Interviewer: The target is a bacterial glyoxalase: MSKPSARPGTIGWVDLTGPNAGTLKDFYAAVVGWQAEAVPVDDHQDYAVGPPGADPVAGICHDLPPNQGLPAQWLIYIHVLDLDAAVRACLDHGGEVLRPAQSEQAPRFAVIRDPVGAVCALYQADPLQTQQAGDTT

The starting minibinder is: GRLRSIASLFALFPAAAEFFAGQPRFARPLAIFGYYLEQFDPDDPESVERMRRLVRGFKALARRAKRSSPRYAELEKLLEEILSQ

The predicted pose of the binder on its target:
């Protein structure tokens, strides 16, 4: 069993954004038995959640800057080789961008809606591609 | 102010870049840190206090990743330098 690194097309993470991550994590603890690990952020906590005794399987996050406006949905993160190209292809094929890719100033992901209304996140999977695209000057 | 982006920080600390940037579970905490790093104002006490909290959280996140590296001590020094700008 190998650990495939960030191969394009794989689903690498899942998270949920809402107005109160603490309330949401309690909801899912009651419904599916998840336990939560606090992820300290600014003056509050987001959560990594999963079955007791296992590595976390998902995140539950507040809708605070810069994560405001994300839809209250479970978002899978699909790894892509070139995020700008993937976003362009999304637009060219009838999708829309709900959250544009971040600049080089932040980790790069985008949130898209496909032509039938399903929402997911795209995450740039290759740090070497990011370094090559980031210009040598 | 010299360091104003996650990309600049990762250029100086490739081990952190390799670990955090390659794992989408860290995308949201890193986005928050980068957002406030770009806006950091050392002359604004609220900005300083927020950055201090974010630096503390980022250090805790790095330690929980169970990544042992001499470069993480350098990362801690760099984060303290950001606070002293």
């Amino acid at each position: 069993m190998s650990k495939p690194s960030a191969r394009p097309g794989t689903i690498g993470w899942v998270d949920l954004t809402g107005p109160n991550a603490g309330t949401l994590k309690d909801f899912y603890a009651a419904v599916v038995g998840w336990q939560a690990e606090a992820v300290p952020v600014d003056d509050h906590q987001d959560y990594a959640v999963g079955p007791p005794g296992a590595d976390p399987v998902a995140g539950i996050c507040h809708d605070l800057p810069p994560n405001q406006g994300l839809p209250a949905q479970w978002l899978i993160y699909i790894h892509v080789l070139d995020l700008d190209a993937a976003v362009r292809a999304c637009l060219d094929h009838g999708g829309e961008v709900l959250r544009p890719a971040q600049s080089e100033q932040a980790p790069r992901f985008a949130v898209i809606r496909d032509p039938v209304g399903a929402v997911c996140a795209l995450y740039q999977a290759d740090p070497l591609q990011t370094q090559q695209a980031g210009d040598t000057t | 102010g010299r360091l104003r982006s996650i990309a600049s920080l990762f250029a100086l600390f490739p081990a952190a870049a390799e670990f955090f940037a390659g794992q989408p579970r860290f995308a949201r905490p890193l986005a928050i840190f980068g957002y406030y790093l770009e806006q950091f104002d050392p002359d604004d006490p609220e900005s300083v206090e927020r950055m201090r909290r974010l630096v503390r959280g980022f250090k805790a996140l790095a330690r929980r990743a169970k990544r042992s590296s001499p470069r993480y001590a350098e990362l801690e020094k760099l984060l303290e330098e950001i606070l002293s700008q």

Designer: All structures and binding outcomes here are computed predictions, and none comes from an assay.

Interviewer: What does L30->F do in the binder's second helix?

Designer: L30 rests against target P107. Predicted affinity is essentially unchanged, so the starting design remains the reference, our best so far. Phenylalanine also reaches target A106, but binder A21 loses a backbone hydrogen bond to target Y123, perhaps offsetting the gain.

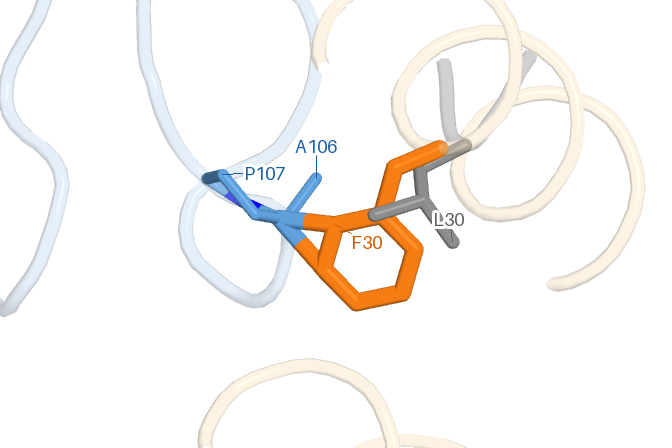
L30->F beside target A106 and P107, with the old side chain gray, the new one orange and target residues blue. Here and below, any dashes link polar atoms that lie close in one sampled model; a bond that most other predictions lack is treated as absent in the text.

Interviewer: What about R25->K with L54->K?

Designer: Loop residue R25 lies against target W13, and L54, in the third helix, against target D42. Predicted affinity is much lower. No reliable binding arrangement emerges, and either lysine could be responsible.

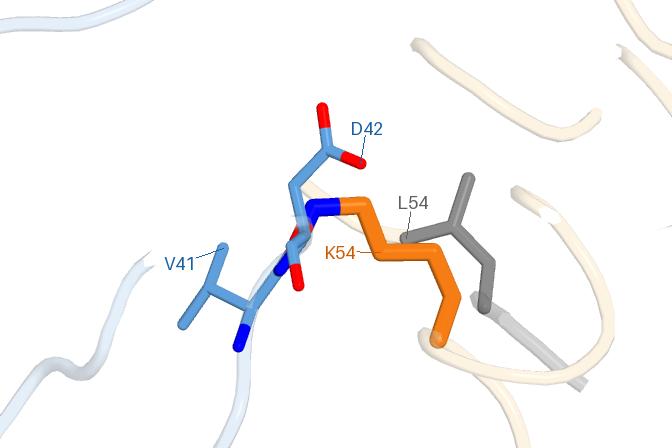
L54->K near target V41 and D42.

Interviewer: And A31->K, in the second helix?

Designer: A31 grazes target P66, R99, A106, P107 and F109. This mutant has far lower predicted affinity. It finds no convincing fit, probably because a long, charged side chain suits this enclosed, largely nonpolar spot poorly.

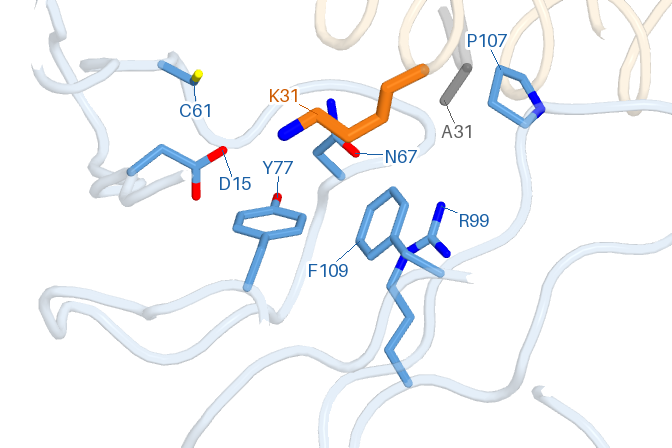
A31->K overlaid on the reference pose, near target R99, P107 and F109.

Interviewer: How does P24->D with A27->E fare?

Designer: Loop residue P24 contacts target G12, W13, H79 and Y123, while A27, in the second helix, meets target F109 and Y123. Predicted affinity drops sharply. The placement becomes uncertain, possibly because carboxylates would shed water against aromatic rings without compensation.

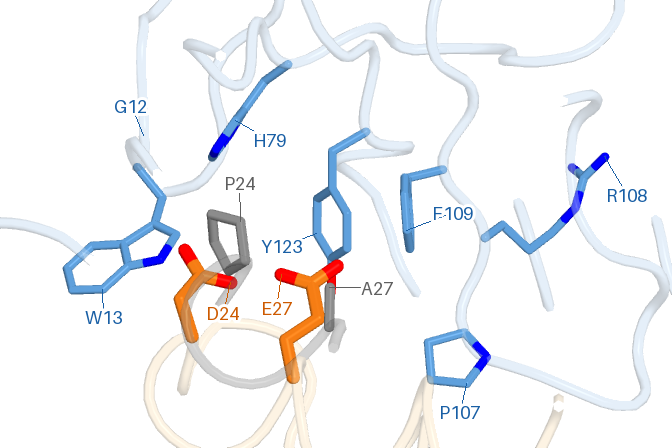
P24->D and A27->E overlaid on the reference pose, near target W13, F109 and Y123.

Interviewer: And P24->D alone?

Designer: With only that proline replaced, predicted affinity is again much lower, with no dependable pose. Aspartate is sufficient for the loss, so the previous mutant says little about glutamate at 27.

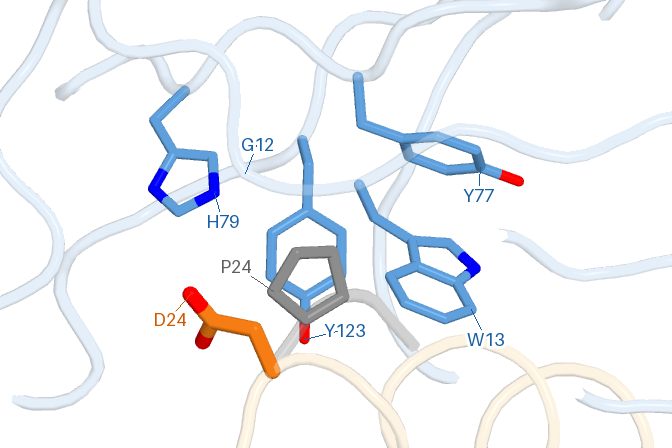
P24->D overlaid on the reference pose, near target G12, W13 and Y123.

Interviewer: What happens with S5->N and R28->Q?

Designer: S5, in the first helix, touches target Q105. R28, in the second, forms a salt bridge with target D15, hydrogen-bonds to T17 and N67, and contacts C61 and F109. Predicted affinity holds about level, and the reference stays. The binder shifts, N5 loses contact, and Q28 hydrogen-bonds to target D15, T17, N67 and Y77. That network may substitute for the charge.

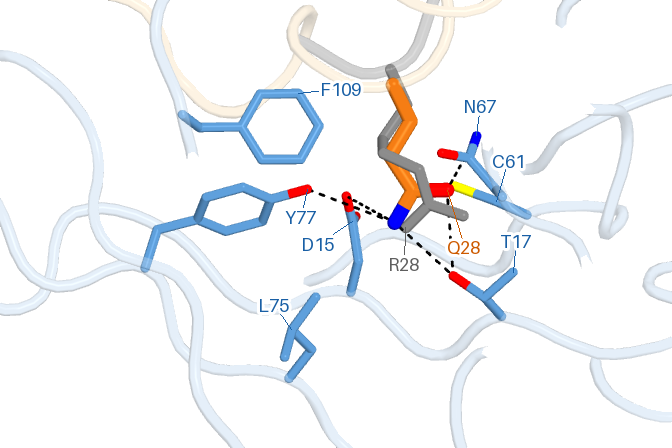
R28->Q among target D15, T17, N67 and Y77.

Interviewer: What about R28->N?

Designer: This removes the same arginine from target D15 and its neighbours, and predicted affinity is far lower. No trustworthy pose remains. Asparagine is one carbon shorter than glutamine and may not reach those polar partners.

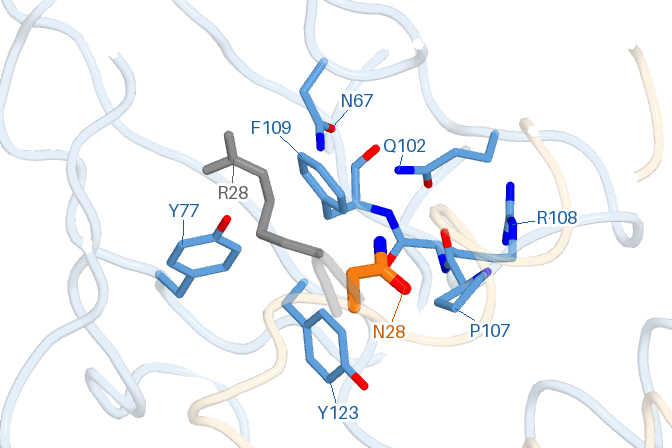
R28->N overlaid on the reference pose, near target N67, Y77 and F109.

Interviewer: And L54->Y with L61->D, both in the third helix?

Designer: L54 contacts target D42, and L61 brushes target V39. The pair gives lower predicted affinity. The docking is uncertain; aspartate might destabilize the helix, but tyrosine's effect cannot be separated.

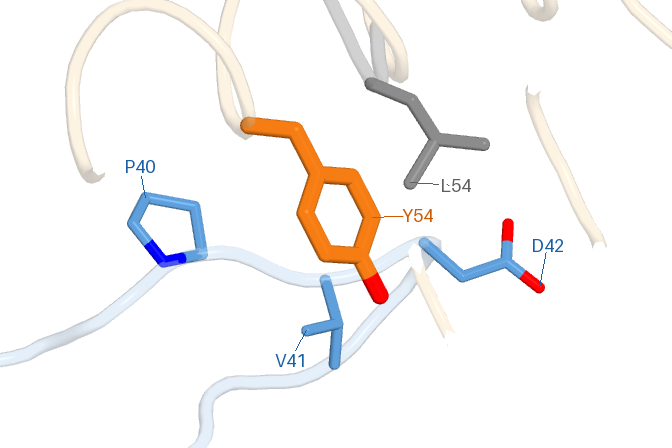
L54->Y near target P40, V41 and D42.

Interviewer: What does A65->H do further along that helix?

Designer: A65 has no lasting contact with the target. Predicted affinity is higher, making this mutant the reference. Histidine just reaches target E37 and may offer it a polar partner, though so light a contact explains little.

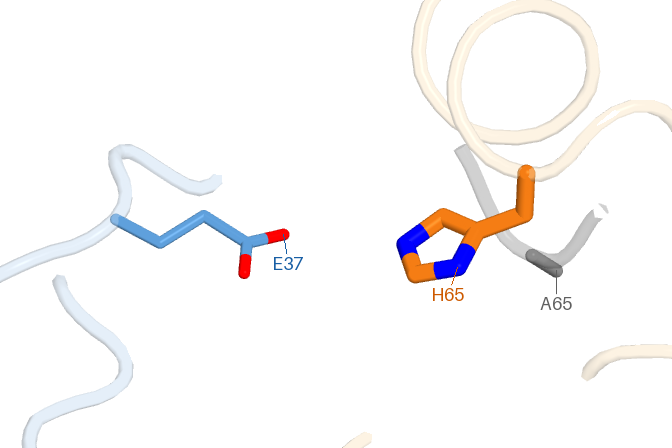
A65->H beside target E37.

Interviewer: How about E18->F with R50->E?

Designer: E18, in the first helix, makes no consistent target contact; R50, in the third, forms a salt bridge with target D42. Predicted affinity falls a long way. No clear pose survives. Charge reversal beside D42 is the likelier cause, though it isn't isolated.

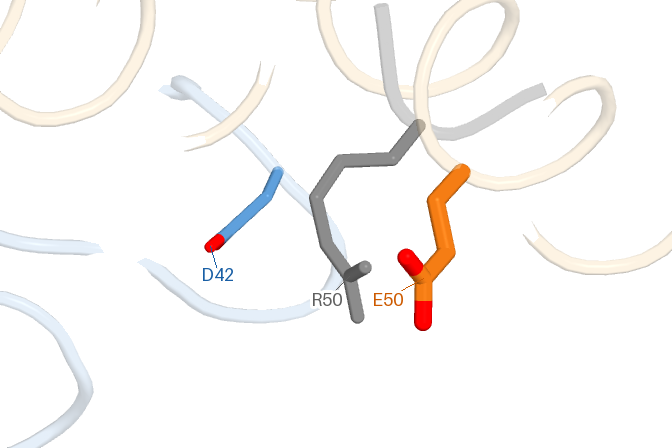
R50->E near target D42.

Interviewer: And P14->R with I32->T?

Designer: P14, in the first helix, lacks stable target contacts, while I32, in the second, sits against target V41 and P66. Together they give higher predicted affinity, and both enter the reference. Threonine keeps those partners, and R14 still doesn't engage the target. Binder R28 regains packing against target D15 that was lost with A65->H. Neither mutation can be credited alone.

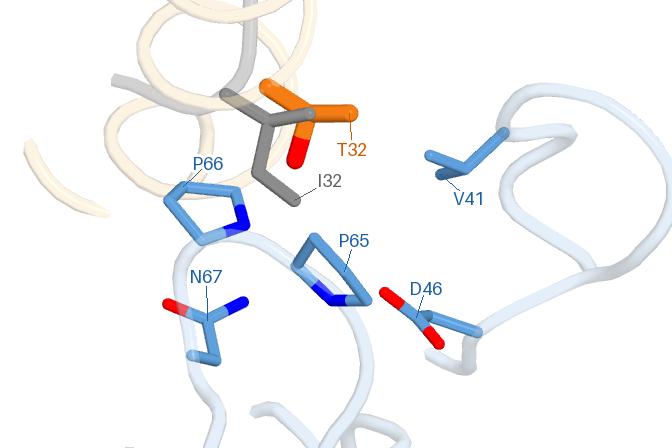
I32->T near target V41 and P66.

Interviewer: What if R50->E is paired with A21->I?

Designer: R50 pairs with target D42, and loop residue A21 skims target A125 and P127. The result is much lower predicted affinity. I21 contacts target D126, while E50 sits close to the like-charged D42. Repulsion would fit both mutants carrying E50.

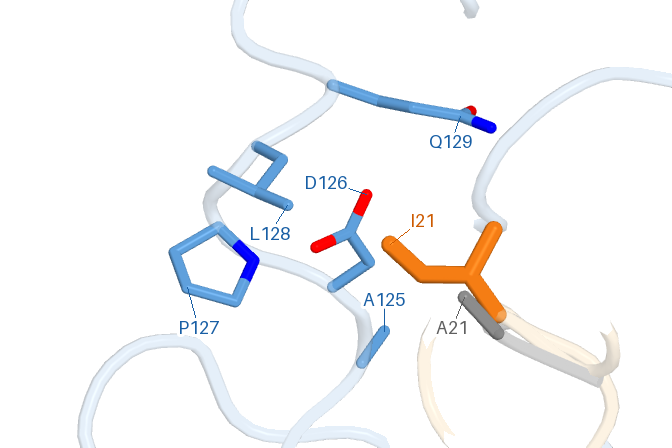
A21->I near target A125, D126 and P127.

Interviewer: What about P24->G?

Designer: P24 now contacts target G12, W13, Y77, H79 and Y123. Predicted affinity barely moves, so proline stays. Glycine only brushes target G12 and W13, but the binder shifts, bringing its F13 and A17 against target P107. Proline appears dispensable, suggesting that aspartate's problem was its charge.

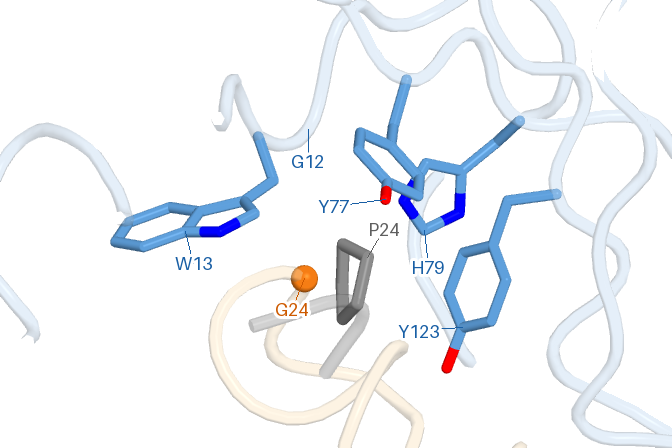
P24->G near target G12, W13 and Y123.

Interviewer: And F13->Y, in the first helix?

Designer: F13 leans on target Q105. There is no real change in predicted affinity, and the reference stands. Tyrosine also touches target A106, but its hydroxyl gains no apparent hydrogen bond to the target.

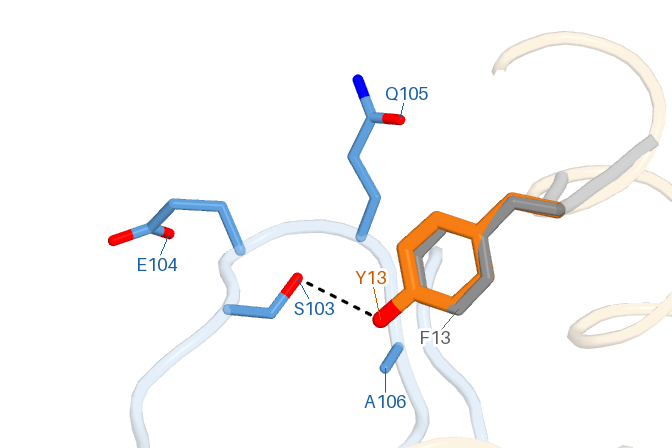
F13->Y beside target Q105 and A106.

Interviewer: How does P29->F with R53->K turn out?

Designer: P29, in the second helix, grazes target V39. R53, in the third, contacts target D42 and D43, forming a salt bridge with D42. Predicted affinity is substantially lower. F29 only skims target P40 and V41, and K53 moves the bridge to D43. Either that switch or a reshaped helix start could be costly.

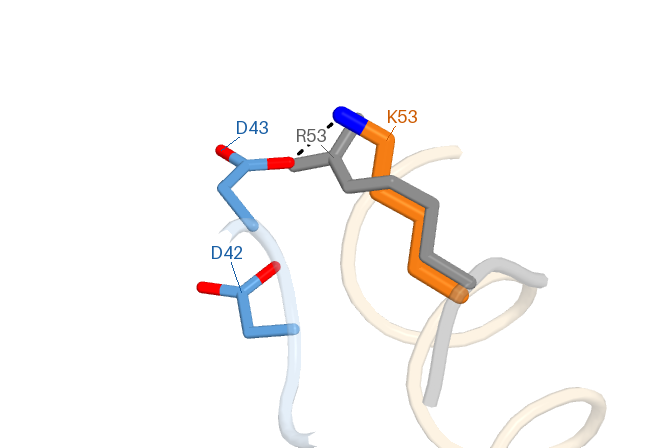
R53->K beside target D42 and D43.

Interviewer: What about E18->R with A27->M?

Designer: E18 now brushes target L128, and A27 contacts target P107, F109 and Y123. Predicted affinity comes out higher, so the reference takes both. R18 only grazes target Q131, while M27 nestles against target Y77, P107 and Y123. Binder Y36 also gains a hydrogen bond to target P65's backbone. Flexible, nonpolar methionine plausibly suits those rings, though the mutations aren't separated.

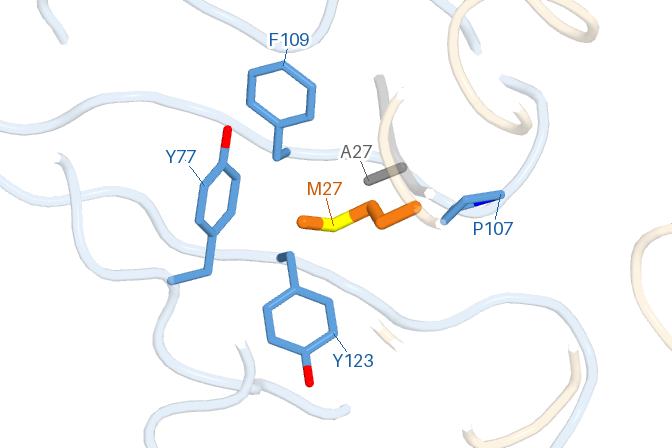
A27->M among target Y77, P107, F109 and Y123.

Interviewer: And E38->T with H65->W?

Designer: In this reference, E38 in the second helix hydrogen-bonds to target S103 and Q105 and to the backbone of E104 and Q105. H65 hydrogen-bonds to target E37. Predicted affinity is much lower. Neither replacement holds contact with the target, so both lost anchors may contribute.

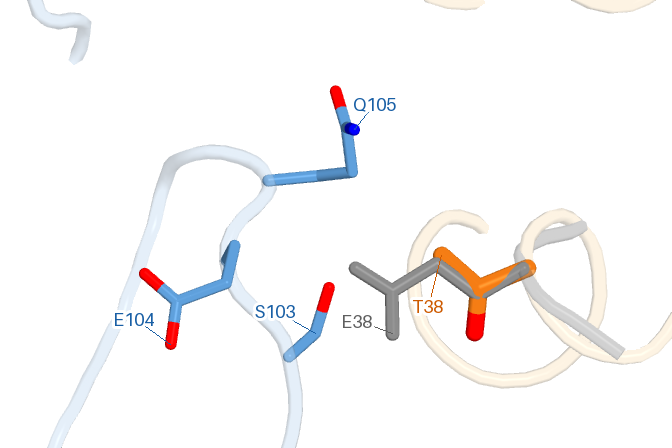
E38->T near target S103, E104 and Q105.

Interviewer: What does E38->R with R53->Y do?

Designer: E38 grips that same target loop, and R53 pairs with target D42. Predicted affinity ends up far lower. R38 disengages, probably because arginine cannot accept hydrogen bonds as glutamate does. Y53 hydrogen-bonds to target D42's backbone but forfeits the salt bridge, so the cause may be shared.

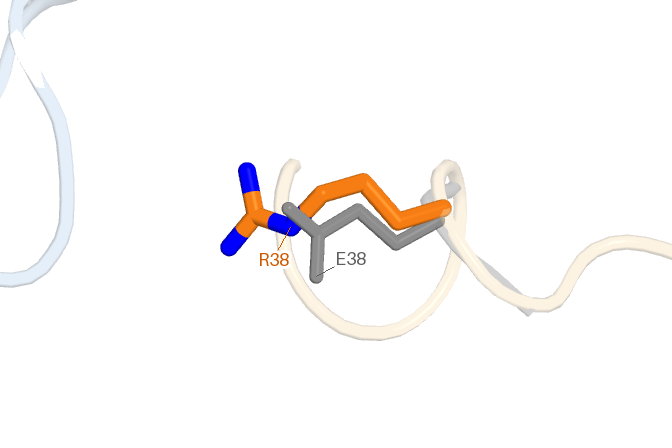
E38->R, with the reference binder overlaid on the new pose and no target residue close enough to draw.

Interviewer: And R25->S with R28->I?

Designer: R25 contacts target W13 and P56 and forms a salt bridge with E37. R28 bonds to target D15, T17 and Y77. This mutant's predicted affinity is much lower. The binder shifts, S25 touches target A48, and I28 packs against target C61, N67 and F109. Packing alone apparently cannot replace the lost polar bonds.

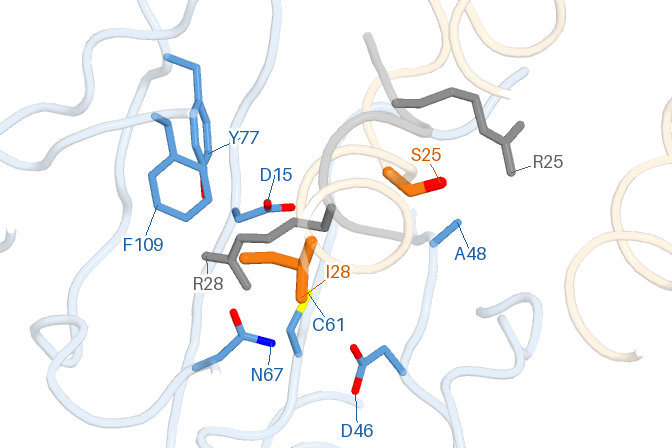
R25->S and R28->I near target D15, A48, C61, N67 and F109.

Interviewer: Which design is best overall?

Designer: The one carrying A65->H, P14->R, I32->T, E18->R and A27->M, whose predicted affinity is far higher than the starting design's.

Its sequence is: GRLRSIASLFALFRAAARFFAGQPRFMRPLATFGYYLEQFDPDDPESVERMRRLVRGFKALARRHKRSSPRYAELEKLLEEILSQ

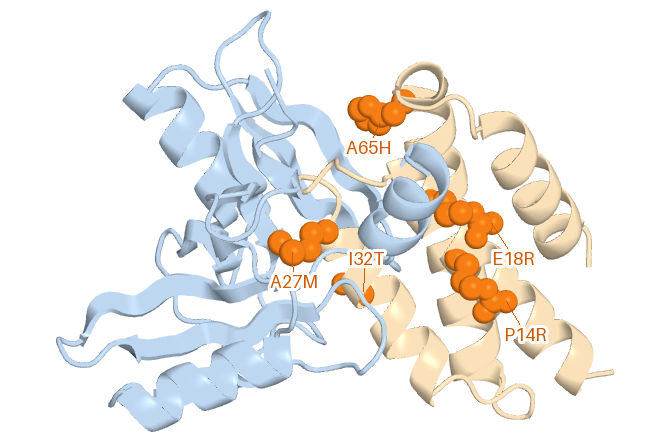
The whole final complex, with the target pale blue, the binder pale orange and the changed side chains as orange spheres.

Interviewer: What does this target want from a binder?

Designer: The predictions favor a long hydrogen-bonding side chain at binder position 28, arginine or perhaps glutamine, reaching target D15 and T17. Around it they favor nonpolar packing: methionine at 27 against target Y77 and Y123, leucine or phenylalanine at 30 against P107, and small alanine at 31 against F109.

At the edges, they favor glutamate at 38 for the target's S103 to Q105 loop, arginines at 50 and 53 for target D42, and arginines at 25 and 64 with histidine at 65 for target E37. Much of that rests on modelled contacts and paired mutations.

The clearest things to avoid are aspartate at 24, lysine at 31 and asparagine at 28, followed by negative charge facing target D42.